Q: What is the target, and what does the starting binder look like?

A: The target is a four-helix bundle protein from a Saprospiraceae bacterium, and the stretch used may be only one domain of it. The binder is a minibinder of 67 residues. No laboratory measurements lie behind what follows: structures and outcomes alike are computed predictions.

Q: Here are the two sequences I'm starting from.
Target: MTLESVNENPVLRHTFEFALLVDAYTAHLYELRRYDLARQLFRSGTSIGANVFEAQHPESRQDFVHKMKIAAKEAAETNFWLLICQHRPGYPPCDHLIAKLDEINRLLSAIISSSKKAKPD
Starting binder: EKFTKEEMEEELEELLKELEEVQKNSGFSPKDVEKAKKVAERKFKNGEYSELMNYIWQRRGVIEIAQ

This is the structural model for those sequences.
């Protein structure tokens, strides 16, 4: 997997870019000695893209949808951590992460919905 | 084994049709549509079937959002 192939796929690109933003943001949280929050946000925020990358070689439509749903679950957890960061004074600004995550949630929802539109058996 | 050539050819043809319809109806750049077609056709020609299916399913999500 190369950066060129990541850029060819919108979901891969968005989730990879988000993971890099999360990495940078959690480094700031580490400096604030918010170790538990930084670790939780880092894990959930980077797991979104990790699950999308794992879906590159799906065994079936059901396998693909399952991995997209896991990514969506991680996105929901990440949103919770970011809301905490947004609500607390003195934390670095995270509105740009929340906005990017919203775009990712819209993509994941559309992919899951359109993938489930397969002909009923 | 998981994705047969016949299945993948059918899925590819469906994506190509969806891209043509989006180009006519939504105003997607002809250049972007052509690039997407080339990526999908390359994966099919190279026998990269699981990667092609992933690409198709993700492209359908992008098409859904644009509409």
Where do they meet?

A: On the target, the site combines the stretch around E8, N9, P10 and V11, the loop around H57, P58, E59 and S60, and helix faces carrying R61, F64, R106, L107, A110 and I111. It is part greasy, part polar, with an acid at E8. The binder covers it mostly with its third helix, from S50 to I65. Its second helix sends R42 to the target's E8, and its first loop reaches E59 and S60.

Q: Round one swaps E11->D in helix 1, V39->A and R42->T in helix 2, and I65->V in helix 3. Does this set make the binder a better binder?

A: No, it's predicted to be no different, so the parent sequence stays as it was. R42 gives up its salt bridge with the target's E8, but the binder's neighbouring K43 forms one instead. A39 still touches E8, and V65 keeps R106 and L107 while losing A110. My inference is that K43 makes up for the lost positive charge.

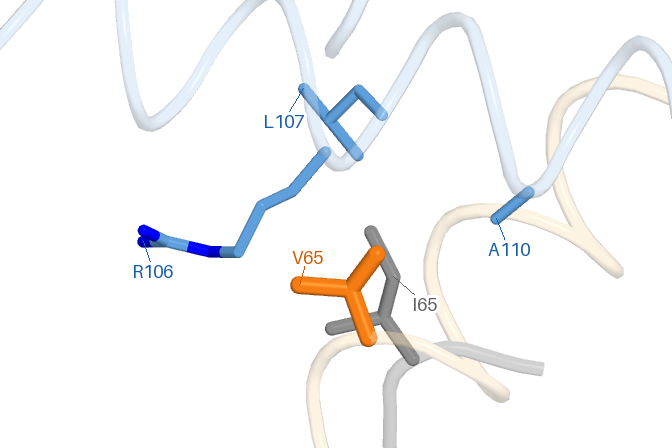
Close-up of I65->V, with the old side chain gray, the new one orange and the target's R106, L107 and A110 blue. Only one of the repeated predictions is pictured each time, with dashes for its possible hydrogen bonds; the description keeps to bonds found in a majority of the models.

Q: Next, S50->K, E51->R, R59->E and I65->D, all in helix 3. Is that set something I'd regret ordering, binding-wise?

A: Probably; predicted binding gets worse, and the parent sequence is kept. There, S50 hydrogen-bonds to the target's H57, E51 also touches H57, and I65 sits against R106, L107 and A110. The variant has no reliable modelled pose, so its new contacts can't be read. One likely problem is D65, which puts a charge where a greasy side chain was, though four swaps came together.

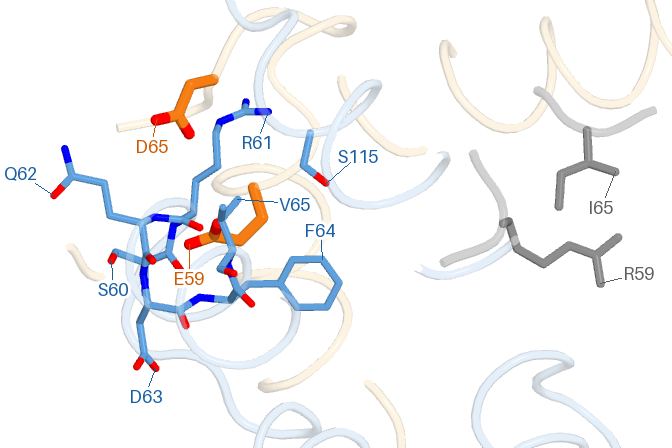
Close-up of R59->E and I65->D, the variant laid onto the earlier design's pose, with the target's S60, R61, Q62, D63, F64, V65 and S115.

Q: Then E51->D, N54->K and Y55->F, again in helix 3. Could they weaken the interaction with the target?

A: Yes, the prediction is that they likely weaken it, and none is carried forward. In the parent sequence N54 hydrogen-bonds to the target's Q56, E51 touches H57, and Y55 lies at the edge of E8 and N9. The model doesn't place this variant dependably. Lysine is longer than asparagine and charged, which may suit the spot by Q56 poorly, but the three effects can't be separated.

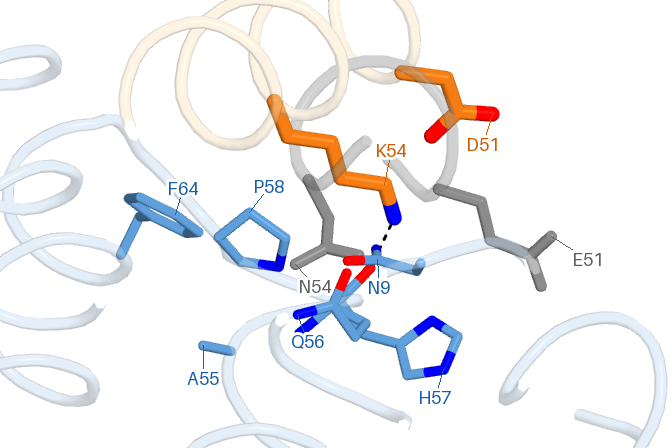
Close-up of N54->K and E51->D, with the target's N9, A55, Q56, H57, P58 and F64.

Q: One swap this time: K2->N, in the first loop. Is it a gain-of-affinity substitution?

A: No, predicted affinity is unchanged, and the parent sequence stands. K2 rests against the target's E59; N2 is shorter and uncharged, and makes no lasting contact. The binder's Q58 also loses its touch on N9. The inference is that K2's contact at the rim contributes little.

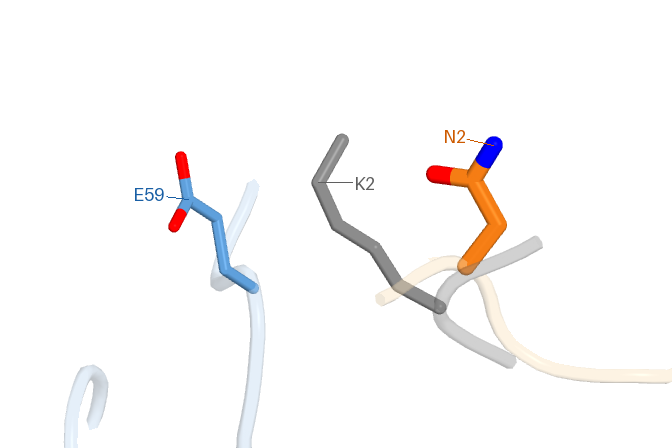
Close-up of K2->N, with the target's E59.

Q: Now K2->R in the loop, R42->E in helix 2 and N54->R in helix 3. Is complex formation with the target favoured or disfavoured by the set?

A: Disfavoured, according to the prediction, so the parent sequence remains. R42 had paired with the target's acidic E8, and E42 would set negative against negative, a plausible cause of trouble. N54 had bonded to Q56, and R54 is far bulkier. With no trustworthy pose for the variant, the blame can't be divided.

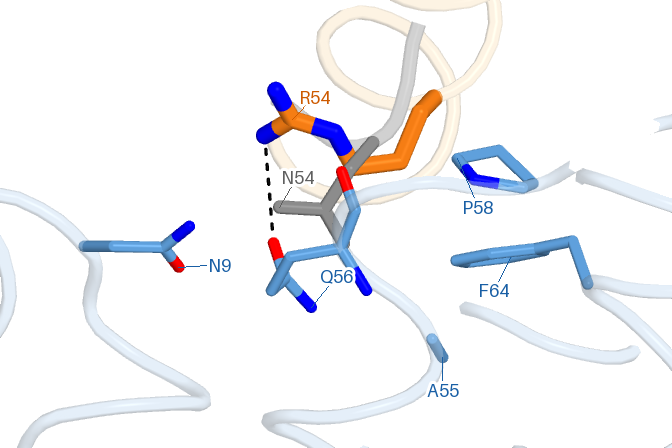
Close-up of N54->R, with the target's N9, A55, Q56, P58 and F64.

Q: Take R42 by itself, then: R42->A. Does it make this binder a better binder?

A: No, a worse one by prediction, and R42 stays. Here the result belongs to a single swap. Arginine's positive charge answers the target's E8, while alanine is small and neutral. Losing that salt bridge is the likely reason, although the variant's own pose is too uncertain to show what replaces it. When R42->T was tolerated in round one, K43 had taken over the pairing.

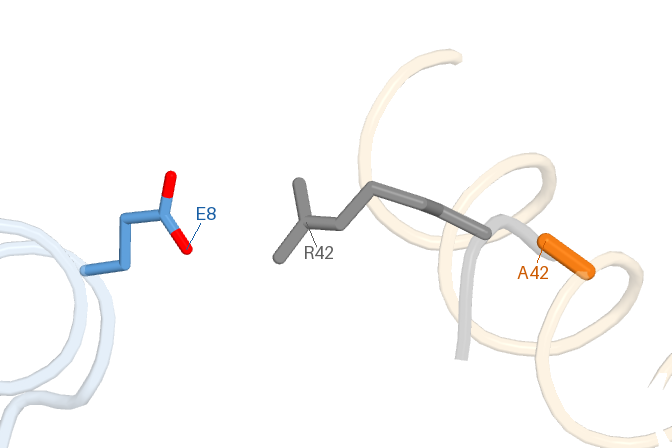
Close-up of R42->A, with the target's E8.

Q: Next is R60->G, late in helix 3. Is it something I'd regret ordering, binding-wise?

A: Probably; binding is predicted to get worse, and the swap is dropped. R60 makes only a light contact with the target's S114, and glycine removes the whole side chain. So slight a contact hardly accounts for the drop, and the variant's pose is too unsure to reveal another cause.

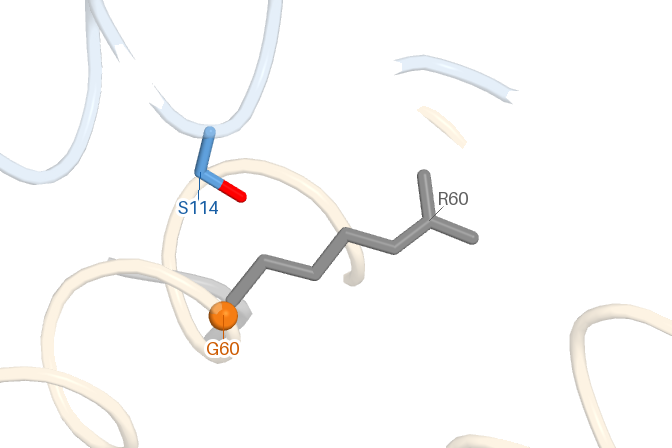
Close-up of R60->G, with the target's S114.

Q: On to K35->L, in helix 2. Could it weaken the interaction with the target?

A: Unlikely; it should strengthen it, by prediction, and L35 joins the parent sequence. K35 had no lasting contact, whereas L35 rests against the target's E8. Nearby, Y55 now hydrogen-bonds to E8's backbone and touches N9. Some contacts go: S50 with H57, W57 with P58, and Q58 with N9. A greasy side chain probably settles against the target more readily than lysine, which prefers water.

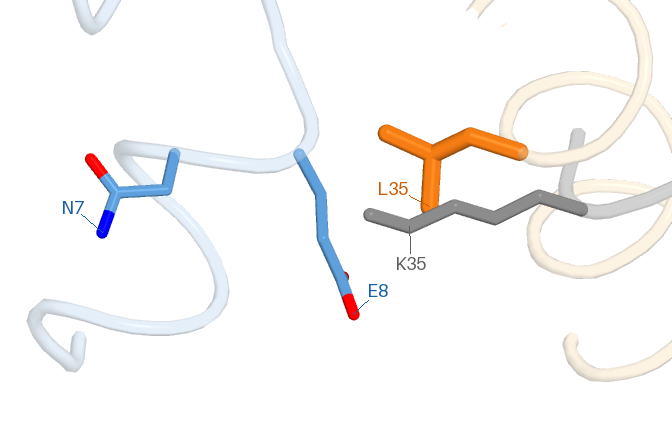
Close-up of K35->L, with the target's N7 and E8.

Q: With L35 in place, try W57->Y in helix 3. Is that a gain-of-affinity substitution?

A: No, the predicted affinity is unchanged, and W57 stays. Tryptophan lies against the target's R61, F64 and S115; tyrosine keeps all three and adds A118. Q58 gains M68, while N54 loses its hydrogen bond to Q56. Both side chains are aromatic, which is probably why the exchange costs little.

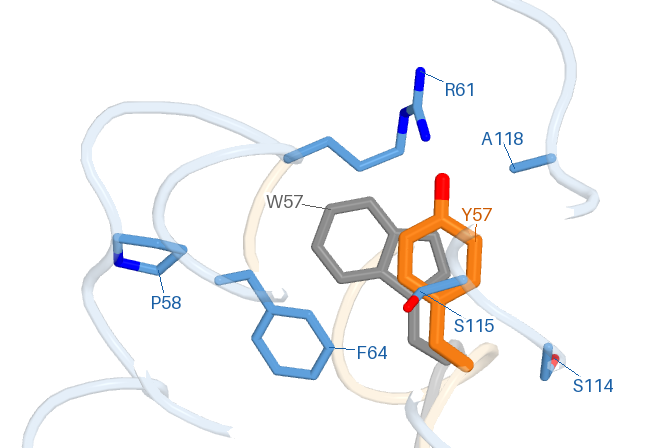
Close-up of W57->Y, with the target's P58, R61, F64, S114, S115 and A118.

Q: A set next: E7->Y in helix 1, with Y55->R and Q58->L in helix 3. Is complex formation with the target favoured or disfavoured?

A: Strongly disfavoured, the prediction says, and the parent sequence is unchanged. Y55 had bonded to E8's backbone, and Q58 to the target's N9 and Q56, while E7 only grazed K119. Leucine can't hydrogen-bond through its side chain, so losing Q58's polar links may be part of the cause. The variant has no dependable pose, and the three swaps can't be told apart.

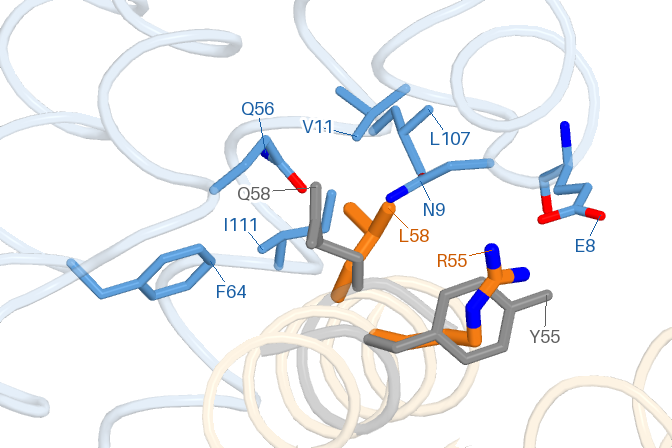
Close-up of Q58->L and Y55->R, the variant laid onto the earlier design's pose, with the target's E8, N9, V11, Q56, F64, L107 and I111.

Q: Then E1->A, E7->Q, R42->W and R59->K together. Does this make the binder a better binder?

A: No, a much worse one by prediction, and nothing is carried forward. R42 had its salt bridge with the target's E8, and R59 hydrogen-bonded to E8's backbone while touching P10. Tryptophan is uncharged and can't replace that salt bridge, a likely part of the loss. How much the others add is unknown, as the variant's modelled pose is unreliable.

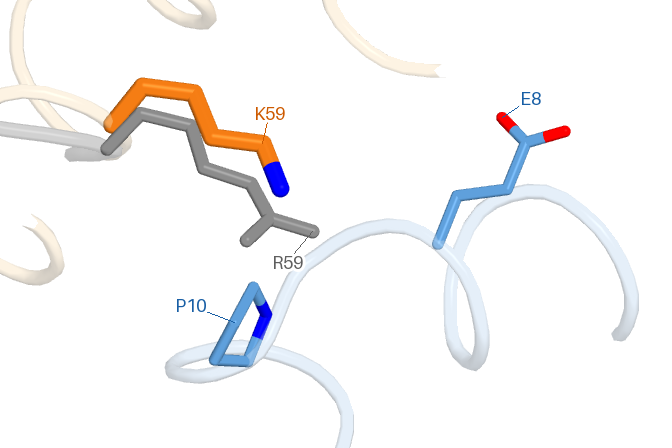
Close-up of R59->K, with the target's E8 and P10.

Q: Now just E1->D, at the very start of the chain. Is it something I'd regret ordering, binding-wise?

A: Not really; predicted binding is unchanged, and the parent sequence keeps E1. Neither residue makes a lasting contact with the target. Both are acids differing only in length, so a neutral result is what one would expect.

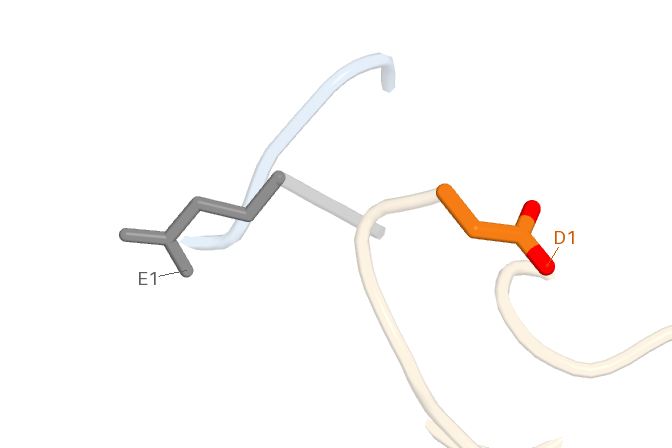
Close-up of E1->D, the old binder laid onto the new pose, with no target residue close enough to be drawn.

Q: Next is R59->H, alone, in helix 3. Could it weaken the interaction with the target?

A: Yes, it likely weakens it, and by a large margin in the prediction; R59 stays. Arginine's side chain hydrogen-bonds to E8's backbone and touches the target's P10. Histidine is shorter and usually uncharged, but whether losing that bond explains so large a drop can't be settled, because the variant's pose is not dependable.

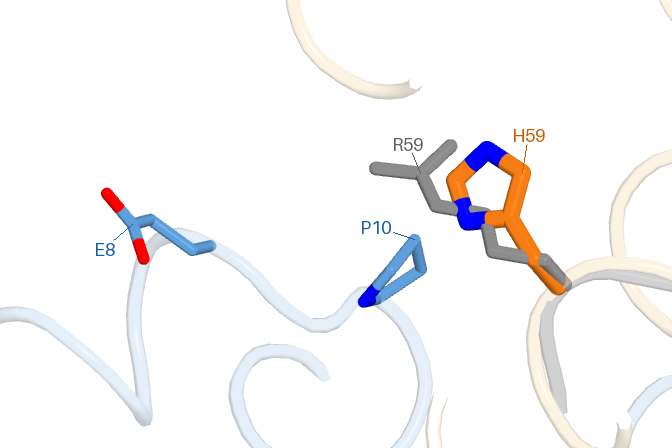
Close-up of R59->H, with the target's E8 and P10.

Q: Then V39->I in helix 2, with R59->A and R60->K in helix 3. Is the set a gain-of-affinity change?

A: No, it's predicted to reduce affinity, so the parent sequence holds. I39 still touches the target's E8, and K60 still brushes S114, but A59 reaches nothing. Around them, L35 loses E8, and Y55 loses both E8 and N9. Alanine is probably too short to do arginine's job here, though the set doesn't prove that R59->A is the culprit.

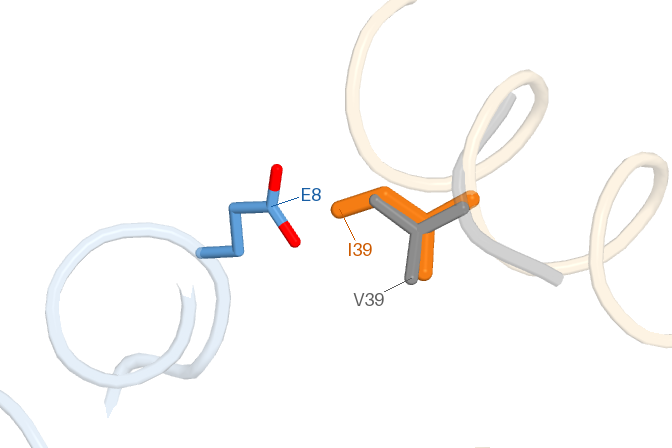
Close-up of V39->I, with the target's E8.

Q: Back to position 65, near the end of helix 3: I65->L. Is complex formation favoured or disfavoured?

A: Favoured, by prediction, and L65 enters the parent sequence alongside L35. Both side chains sit against the target's R106, L107 and A110, and W57 even loses its touch on S115. The contacts therefore don't explain the gain. Isoleucine and leucine are equally greasy and differ only in shape.

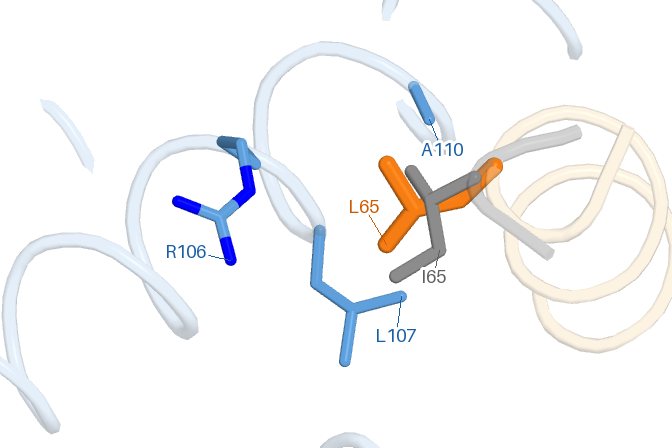
Close-up of I65->L, with the target's R106, L107 and A110.

Q: Now E1->D again, this time with E51->Q and N54->A in helix 3. Does the set make this binder a better binder?

A: Yes, it does, and by a large margin in the prediction; all three are carried forward. A54 gives up N54's hydrogen bonds to the target's Q56 but still lies against Q56, P58 and F64. Q51 now touches H57, where E51 had no lasting contact, and W57 regains S115. D1 loses a backbone bond to E59. Small, uncharged A54 may simply fit well. E1->D alone was neutral earlier, so the gain more likely involves the other two, but they aren't separated.

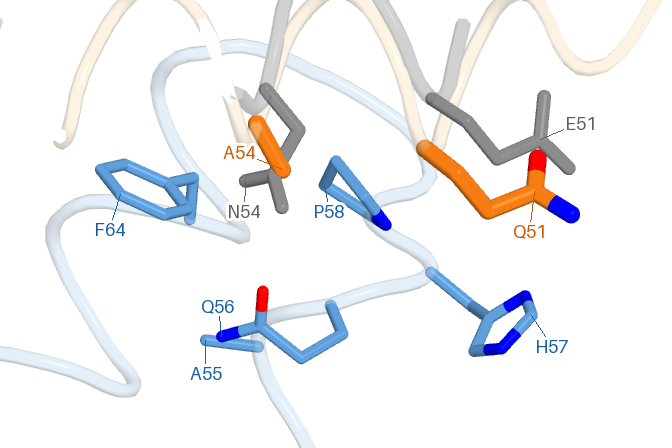
Close-up of N54->A and E51->Q, with the target's A55, Q56, H57, P58 and F64.

Q: Next, E64->L, in helix 3. Is it something I'd regret ordering, binding-wise?

A: Not really; binding is predicted to be unchanged, and E64 stays for now. Glutamate's salt bridge with the target's K117 is exchanged for a greasy contact with A110. Elsewhere, W57 loses S115 and R59 loses its bond to E8's backbone. The inference is that the new contact roughly pays for the lost ones.

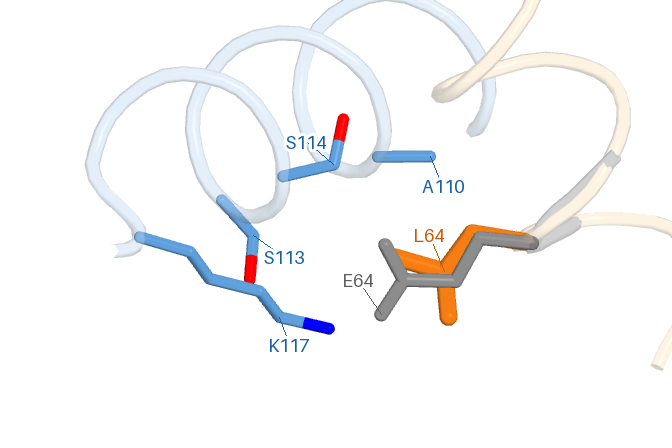
Close-up of E64->L, with the target's A110, S113, S114 and K117.

Q: Try E64->L again, now with S29->D in a loop and Q58->D and R59->M in helix 3. Could this weaken the interaction with the target?

A: Unlikely; it should strengthen it, by prediction, and all four join the parent sequence. D58 keeps the hydrogen bonds to the target's N9 and Q56, though it loses M68 and I111. M59 drops the bond to E8's backbone but still touches P10, which an uncharged, greasy side chain plausibly suits. L64 meets A110, and D29 touches nothing. As E64->L alone was neutral, the gain probably needs at least one of the others.

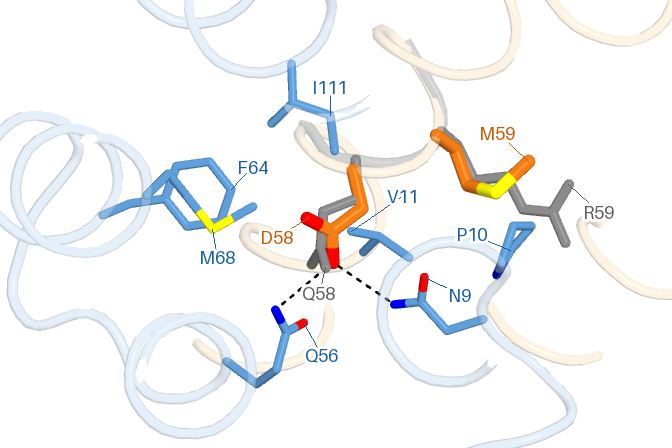
Close-up of Q58->D and R59->M, with the target's N9, P10, V11, Q56, F64, M68 and I111.

Q: And E14->V in helix 1, L35->R in helix 2, and S50->F and L64->R in helix 3? Is that a gain-of-affinity set?

A: No, it's predicted to reduce affinity greatly, and the parent sequence is kept. V14 can't form E14's salt bridge with the target's K119, a likely part of the cost. R35 still touches E8, F50 gains firmer contact with P58 and E59, and R64 trades A110 for S114. F3 also loses P58. New contacts evidently don't guarantee a gain, and the four effects can't be divided.

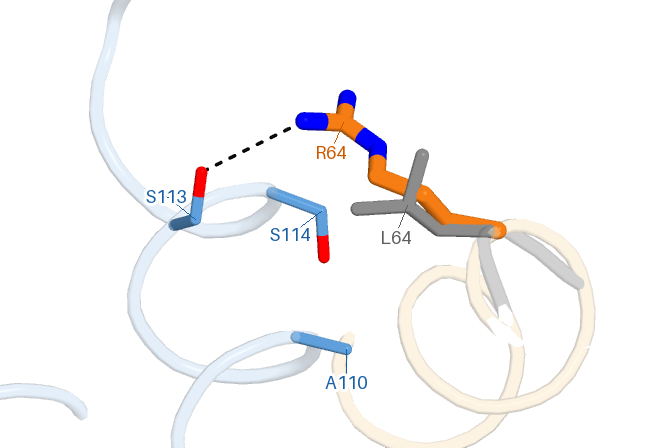
Close-up of L64->R, with the target's A110, S113 and S114.

Q: Which sequence comes out best overall, then?

A: The parent sequence that entered that last round, predicted to be far better than the start. It carries E1->D, S29->D, K35->L, E51->Q, N54->A, Q58->D, R59->M, E64->L and I65->L.
Best design: DKFTKEEMEEELEELLKELEEVQKNSGFDPKDVELAKKVAERKFKNGEYSQLMAYIWDMRGVILLAQ

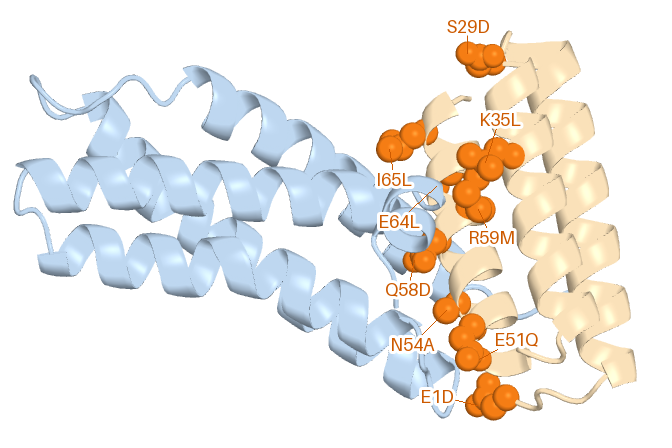
The whole final complex, with the target pale blue, the binder pale orange, and the side chains that differ from the start as orange spheres.

Q: What does this target want from a binder?

A: The predictions favor a third helix that is greasy at its end and selectively polar further up. Position 65 wants leucine, against R106, L107 and A110; valine was tolerated in a set, and the set with aspartate did worse. Position 64 accepts glutamate or leucine, while arginine appeared only in a failing set. Position 57 wants an aromatic, tryptophan or tyrosine. Position 58 seems to want a side chain that can bond to N9 and Q56, and position 54 a small one, since the sets with lysine or arginine there fared worse.

Facing E8, keep a positive charge at 42 unless a neighbour can supply it, and a leucine at 35. Keeping E14 opposite K119 looks prudent, though its loss was tested only in a set. Position 59 is the least settled: histidine alone was very damaging, yet methionine sat in an improved set. Avoid judging a swap by its contacts alone, because some helpful ones lost hydrogen bonds and some harmful ones gained contacts. Whether any of these designs really binds remains unknown.